Antibody variants against a NUMOD4 domain-containing protein

The target, a NUMOD4 domain-containing protein from Bacillaceae: MMIEEQKRMIKGYEGLYEITESGRIYSLSRKRFKVRCNDEYGFHIVKLSKNGETTNHKVFDLWKKAFPNLSESSFKGAKEKIY

The starting antibody Fv: VH: QVQLVQSGAEVKKPGASVKVSCKGSGYIFSEYFMHWVRQAPGQRLEWIGEIYPQYIITKYNQKFKGRVTLTVDISASTAYMELSSLRSEDTAVYYCARGSMNQGGAFDIWGQGTLVTVSS VL: DVVMTQSPLSLPVTPGEPASISCRSSQSVVDEEGRSYLNWYLQKPGQSPQLLIYGASNRDSGVPDRFSGSGSGTDFTLKISRVEAEDVGVYYCMQMFSEELTFGQGTKVEIK

Predicted structure:
Amino acid sequence: MMIEEQKRMIKGYEGLYEITESGRIYSLSRKRFKVRCNDEYGFHIVKLSKNGETTNHKVFDLWKKAFPNLSESSFKGAKEKIY
Amino acid sequence: QVQLVQSGAEVKKPGASVKVSCKGSGYIFSEYFMHWVRQAPGQRLEWIGEIYPQYIITKYNQKFKGRVTLTVDISASTAYMELSSLRSEDTAVYYCARGSMNQGGAFDIWGQGTLVTVSS
Amino acid sequence: DVVMTQSPLSLPVTPGEPASISCRSSQSVVDEEGRSYLNWYLQKPGQSPQLLIYGASNRDSGVPDRFSGSGSGTDFTLKISRVEAEDVGVYYCMQMFSEELTFGQGTKVEIK
Repeated sequence: MMIEEQKRMIKGYEGLYEITESGRIYSLSRKRFKVRCNDEYGFHIVKLSKNGETTNHKVFDLWKKAFPNLSESSFKGAKEKIY
Repeated sequence: QVQLVQSGAEVKKPGASVKVSCKGSGYIFSEYFMHWVRQAPGQRLEWIGEIYPQYIITKYNQKFKGRVTLTVDISASTAYMELSSLRSEDTAVYYCARGSMNQGGAFDIWGQGTLVTVSS
Repeated sequence: DVVMTQSPLSLPVTPGEPASISCRSSQSVVDEEGRSYLNWYLQKPGQSPQLLIYGASNRDSGVPDRFSGSGSGTDFTLKISRVEAEDVGVYYCMQMFSEELTFGQGTKVEIK
């Protein structure tokens, strides 16, 4: 049973994307998490679309802004590119 | 335990409105899409629309354009579907269903259904 | 509007035998990353629908392994390897790729 975790809006993407306490990105338009093949948390960079434009963001930076009071150990995604 | 409990059956005359409620429990109500689906006797399931409670983001099946309104009361963990200008062909069982987060948005929890009968 | 067409619409089955249900969409319901927006539901007599399969091939929790889903693009299949009495009811496919979600007509599975 998955433990339910809170989601918060991503600043600048209100009503479009949210991020969870563990660092997963939820798409409201697709009604599901942005999951790449083989990776529940995805790469350290995520593409977010707004007004027809796509912008790359570091997931960890989005997470820190959304959850400034959580320990960094709560973040389960990649903080940097993994070779 | 995650549950959706709907309001009771209703009988309406043509031209009236009906408002069906759906109370969620056992989960964070504002963070899941709520969908509404109906099923006329002997017919297929028909999607009516959806609402994301946190931001009041709605989307409707065009078939119901102008006649359906979806609302929520987050403090009561309750969703509402209001259908106006009722016709006899609106006689159906109306379901609320939660959109899952981890099963690709599939409807993982359904209410028990509310029979709405429209007759003269 | 994405039209979902199921076949057969009625499927009488002898207990213990396999069953196969086809669902075809008028447009692809698979995204650019290969993820399917195709779900299967079972509505047992007198009950609300229940989720069986999500993402074309993933069984929901508690769904017996005799149920399996497959397919991609526009053609999808639900298989029951050995039908049991508790499996009677109407099976619906549903797509969530488009903005308007649509169901197939339903396939009524019954014991003959």

The site spans target strands and loops. VH meets target E4, K7, E18 and the surface around Y26, L28 and K31, while VL faces target R30 and R32. Numbering is sequential along each chain.

All structures and effects here are computed predictions, not measurements. Each variant is compared with the working design, the best so far, and only improvements carry forward.

Does VH G105S reduce predicted affinity for the target?

Result: Yes, predicted affinity falls. Glycine in CDR-H3 only grazes target K31. Serine packs against it and hydrogen-bonds to its backbone and to target Y26, but VH H35 loses its K31 contact. The added side chain may crowd this spot.

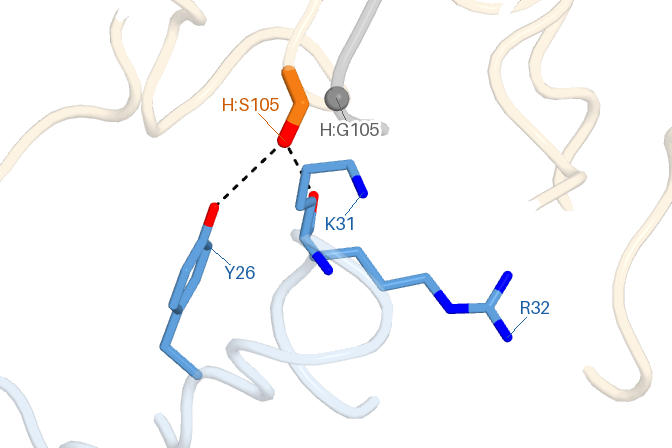
VH G105S beside target Y26, K31 and R32, with the old side chain gray, the new one orange and target residues blue. Each close-up shows one of several predicted models, with close polar atoms joined by dashes; the discussion ignores those that don't recur across predictions.

What is the predicted consequence of VH Y27N?

Result: Modelled binding is essentially unaltered. This CDR-H1 tyrosine only brushes target E4, and asparagine makes no lasting contact. Salt bridges appear from VH E31 to target K7 and VH R98 to target E4, though E31 also nears the like-charged target E18.

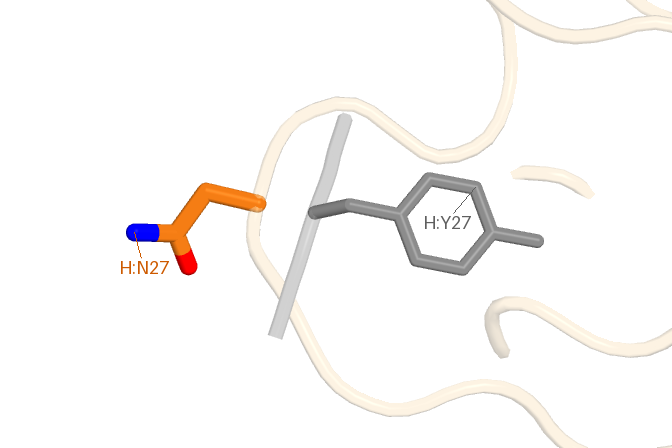
VH Y27N, with the old binder overlaid on the new pose and no target residue near enough to draw.

Is tighter or looser binding expected after VL D31E?

Result: Neither, really. The longer acid in CDR-L1 gives up a salt bridge to target R30, as does neighbouring VL E32, and only skims target R32 and V35. Those bridges appear dispensable.

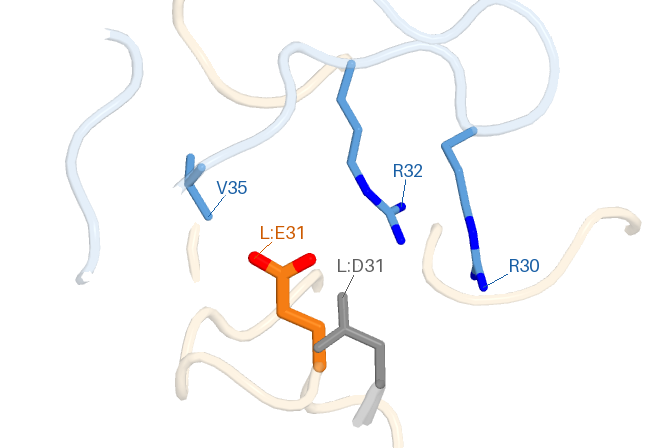
VL D31E with target R30, R32 and V35.

If only gains in predicted binding count, does VH I57Q qualify?

Result: It qualifies; predicted binding goes up. Isoleucine in CDR-H2 rests against target loop residue G15. Glutamine keeps that contact and hydrogen-bonds to the G15 backbone, although VH E50 stops packing against target K31. An amide plausibly suits the accessible backbone of a glycine. VH I57Q joins the working design.

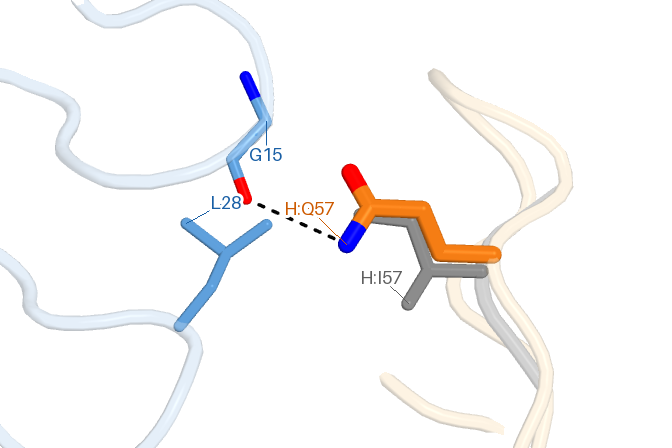
VH I57Q with target G15 and L28.

Is the VH G104P variant predicted to hold the target more tightly?

Result: Seemingly not; its modelled grip loosens greatly. Glycine in CDR-H3 makes a backbone hydrogen bond to target R32. Proline restricts the backbone and lacks an amide hydrogen, so it may distort the loop, but the variant yields no reliable pose to confirm this.

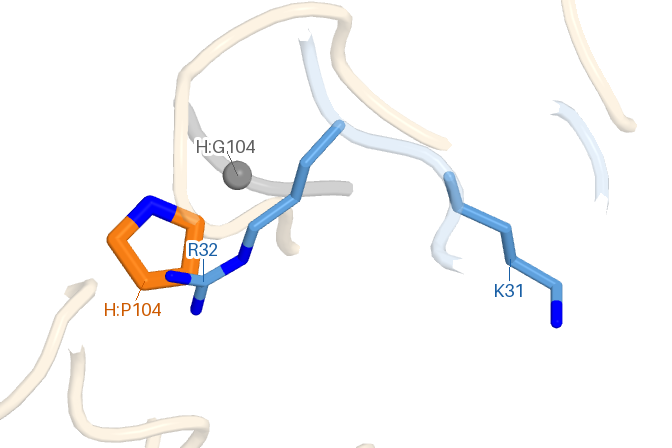
VH G104P overlaid on the earlier design's pose, with target K31 and R32.

Does VL F97W reduce predicted affinity?

Result: No, it leaves it about as is. Phenylalanine in CDR-L3 has no consistent target contact. The larger tryptophan reaches target R30, and VH N102 gains packing against target M2, with no evident benefit.

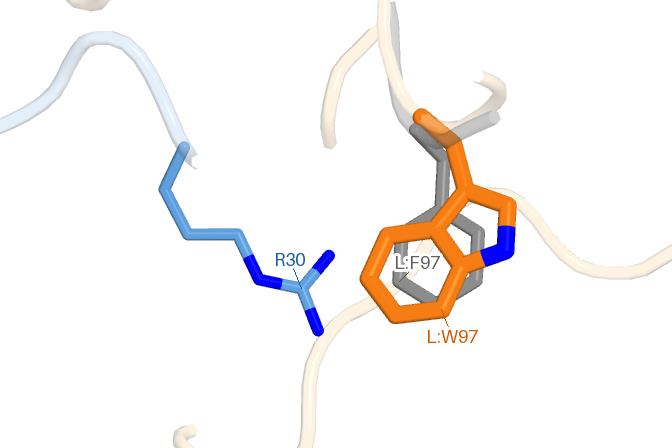
VL F97W with target R30.

What does VH G105P do to modelled binding?

Result: Predicted binding is greatly reduced. Proline presses against target K31, which glycine scarcely meets, and the pose shifts. Hydrogen bonds from VH G104 to target R32 and VL R35 to target F33 disappear, as does VL E33 packing against target V35. The rigid ring probably fits this loop poorly.

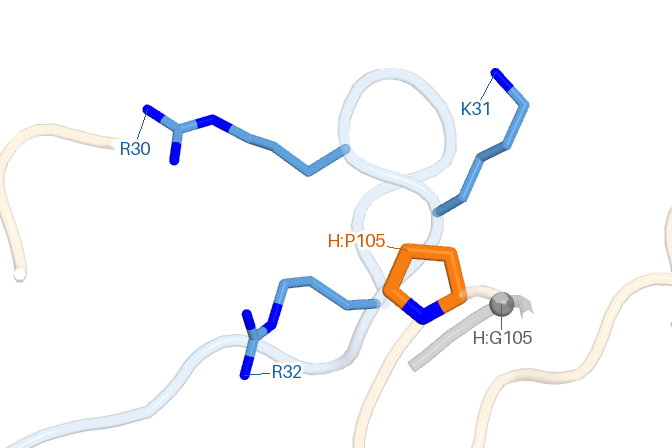
VH G105P with target R30, K31 and R32.

Is predicted binding tighter or looser after VL F97Q?

Result: Neither, really. Glutamine adds a hydrogen bond to target R30 where phenylalanine has no stable partner. Target R32 exchanges bonds with the VH G104 and VL S36 backbones for bonds with VL D31 and Y37, while VH E50 replaces VH H35 in packing against target K31. These exchanges may cancel out.

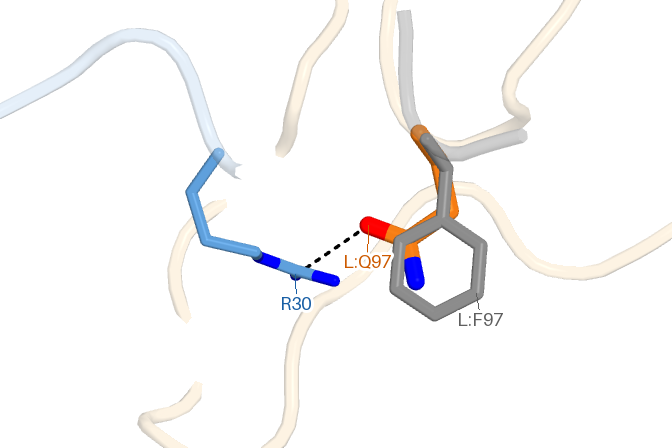
VL F97Q with target R30.

Does VH E31L qualify as an improvement in predicted binding?

Result: It does; predicted binding rises. Both residues make a backbone hydrogen bond from CDR-H1 to target K7, and leucine loses glutamate's packing against target Q6 in this model, so the contacts do not explain the gain. Removing a negative charge near target E4 and E5 may help. The working design now carries VH E31L and I57Q.

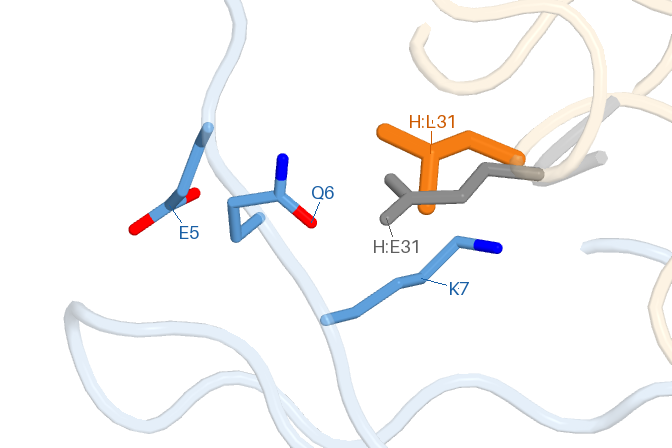
VH E31L with target E5, Q6 and K7.

Is the VH G105A variant expected to hold on more tightly?

Result: Seemingly not; its predicted grip loosens. Alanine turns glycine's glancing contact with target K31 into packing. Target R32 gains VL partners but loses its bond to VH G104, while VL E32 and E33 release target R30 and V35, respectively. Even a methyl group seems to disturb the fit.

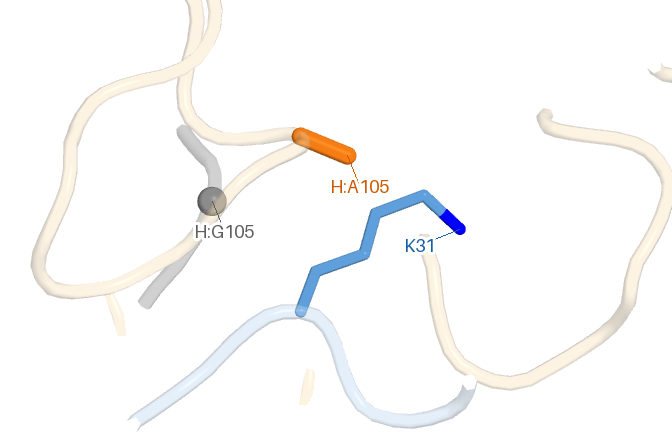
VH G105A with target K31, the old binder overlaid on the new pose.

Does VL Y37N reduce computed affinity?

Result: No, it stays about level. Tyrosine in CDR-L1 lies against target R30 and R32, whereas the smaller asparagine hardly reaches R32. The VH G104 and VL S36 backbones lose their bonds to that arginine, but new salt bridges from VL D31 to target R32 and VL E33 to target K34 may compensate.

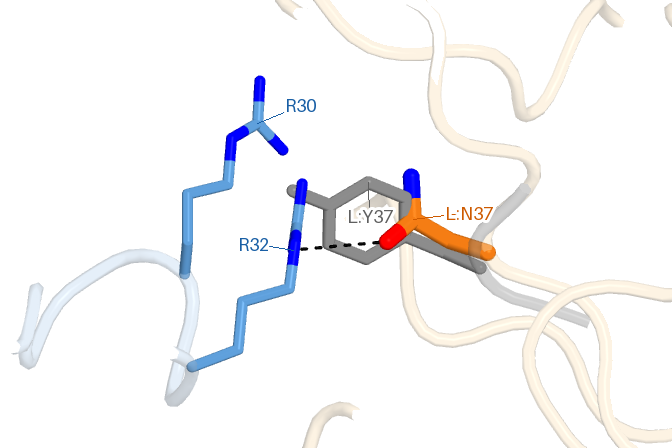
VL Y37N with target R30 and R32.

What is the predicted binding consequence of VH G105W?

Result: Modelled binding is sharply reduced. Unlike glycine, tryptophan packs against target K31. VH M101 and N102 find new contacts, but VH F33 leaves target Y26, VH N102 releases target R24, and VH G104 releases target R32. Serine, proline, alanine and tryptophan all fare worse, suggesting that this position needs glycine's small size or backbone freedom.

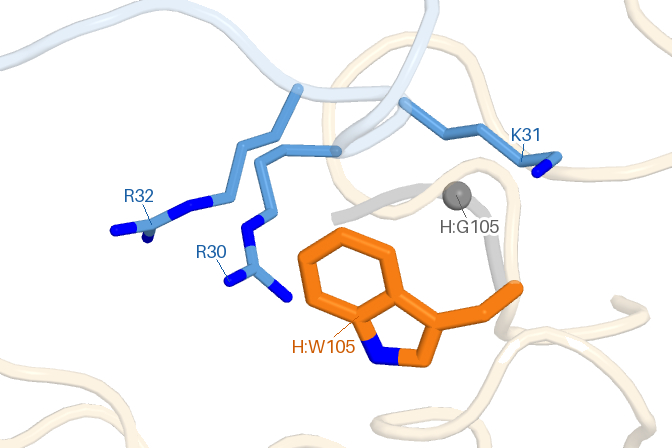
VH G105W with target R30, K31 and R32.

Is modelled binding tighter or looser after VL S36E?

Result: Neither, really. Serine in CDR-L1 bonds to target R32 through its backbone. Glutamate loses that bond and forms no salt bridge, so a complementary charge nearby seems insufficient by itself.

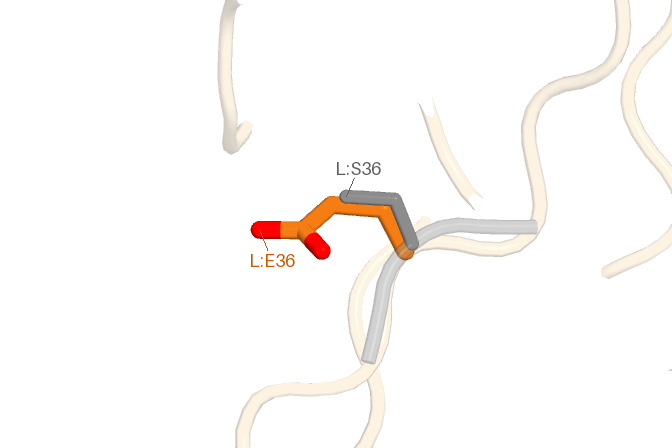
VL S36E, with no target residue near enough to draw.

With only better predicted binders kept, does VH M101L qualify?

Result: It doesn't; predicted binding is flat. Methionine in CDR-H3 packs against target K7 and F33, and leucine against target K7 and Y26, while VH L31 gains contact with target E4. Either hydrophobic side chain appears to suit these strand residues.

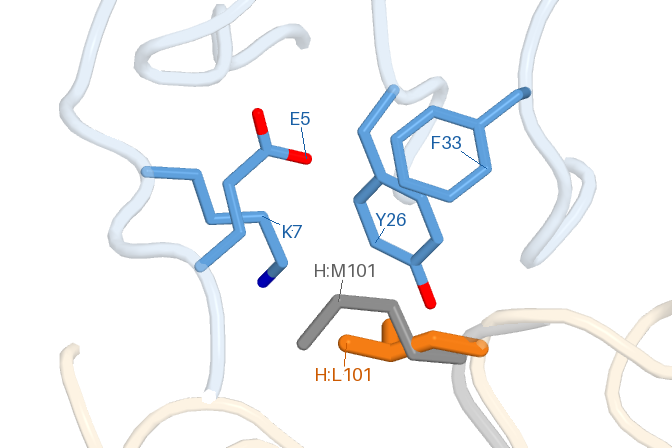
VH M101L with target E5, K7, Y26 and F33.

Does the VH I28T variant hold the target more tightly in the model?

Result: Seemingly yes, its predicted grip tightens. Isoleucine in CDR-H1 packs against target loop residue E4 and bonds to it through the backbone. Threonine keeps the backbone bond and adds one from its hydroxyl, plausibly a better partner for an acid. VH L31 and M101 also gain packing against E4. The mutation enters the working design.

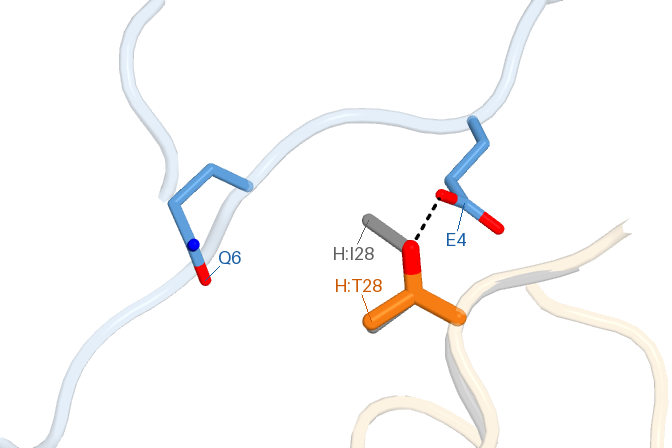
VH I28T with target E4 and Q6.

Does VL E33D reduce predicted affinity?

Result: No, it leaves it much the same. Both acids in CDR-L1 rest against target V35, so the shorter side chain apparently suffices.

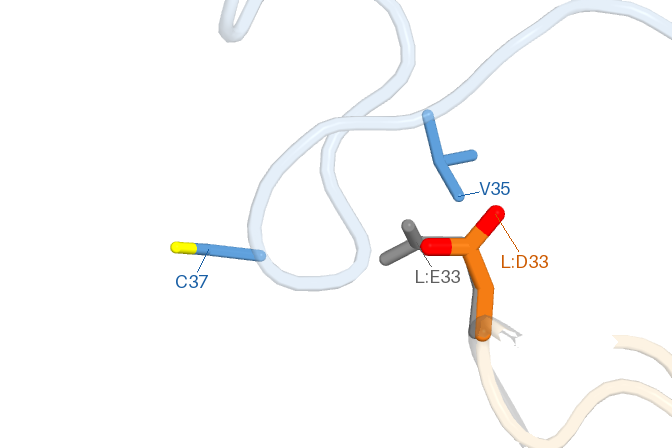
VL E33D with target V35 and C37.

The best design overall combines VH I28T, E31L and I57Q. Its interface is confidently modelled, and its predicted binding is far better than that of the starting design.

Its sequence: VH: QVQLVQSGAEVKKPGASVKVSCKGSGYTFSLYFMHWVRQAPGQRLEWIGEIYPQYIQTKYNQKFKGRVTLTVDISASTAYMELSSLRSEDTAVYYCARGSMNQGGAFDIWGQGTLVTVSS VL: DVVMTQSPLSLPVTPGEPASISCRSSQSVVDEEGRSYLNWYLQKPGQSPQLLIYGASNRDSGVPDRFSGSGSGTDFTLKISRVEAEDVGVYYCMQMFSEELTFGQGTKVEIK

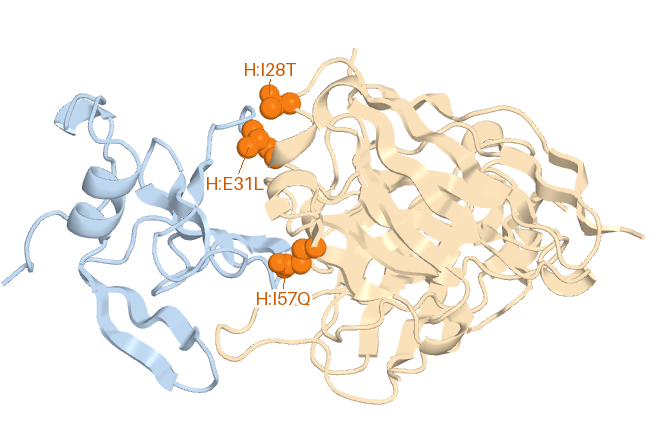
The whole final complex, with the target pale blue, the binder pale orange and the side chains of VH I28T, E31L and I57Q as orange spheres.

The predictions favor neutral hydrogen-bonding side chains facing the target's loops, with threonine at VH 28 for target E4 and glutamine at VH 57 for the target G15 backbone. At VH 31 they prefer leucine to glutamate.

The modelled interface also rests on positions never varied here. Aromatic VH F33, Y52 and Y55 cover target L28, with both tyrosines bonding to target E18. Acidic VH E50 pairs with target K31, and polar VH N102 with target R24. Among the varied positions, VH 101 accepts methionine or leucine, and the VL mutations facing target R30 to V35 change little.

Above all, the predictions favor keeping glycine at VH 104 and 105, avoiding proline at the first and added side chains at the second, even those that make new contacts.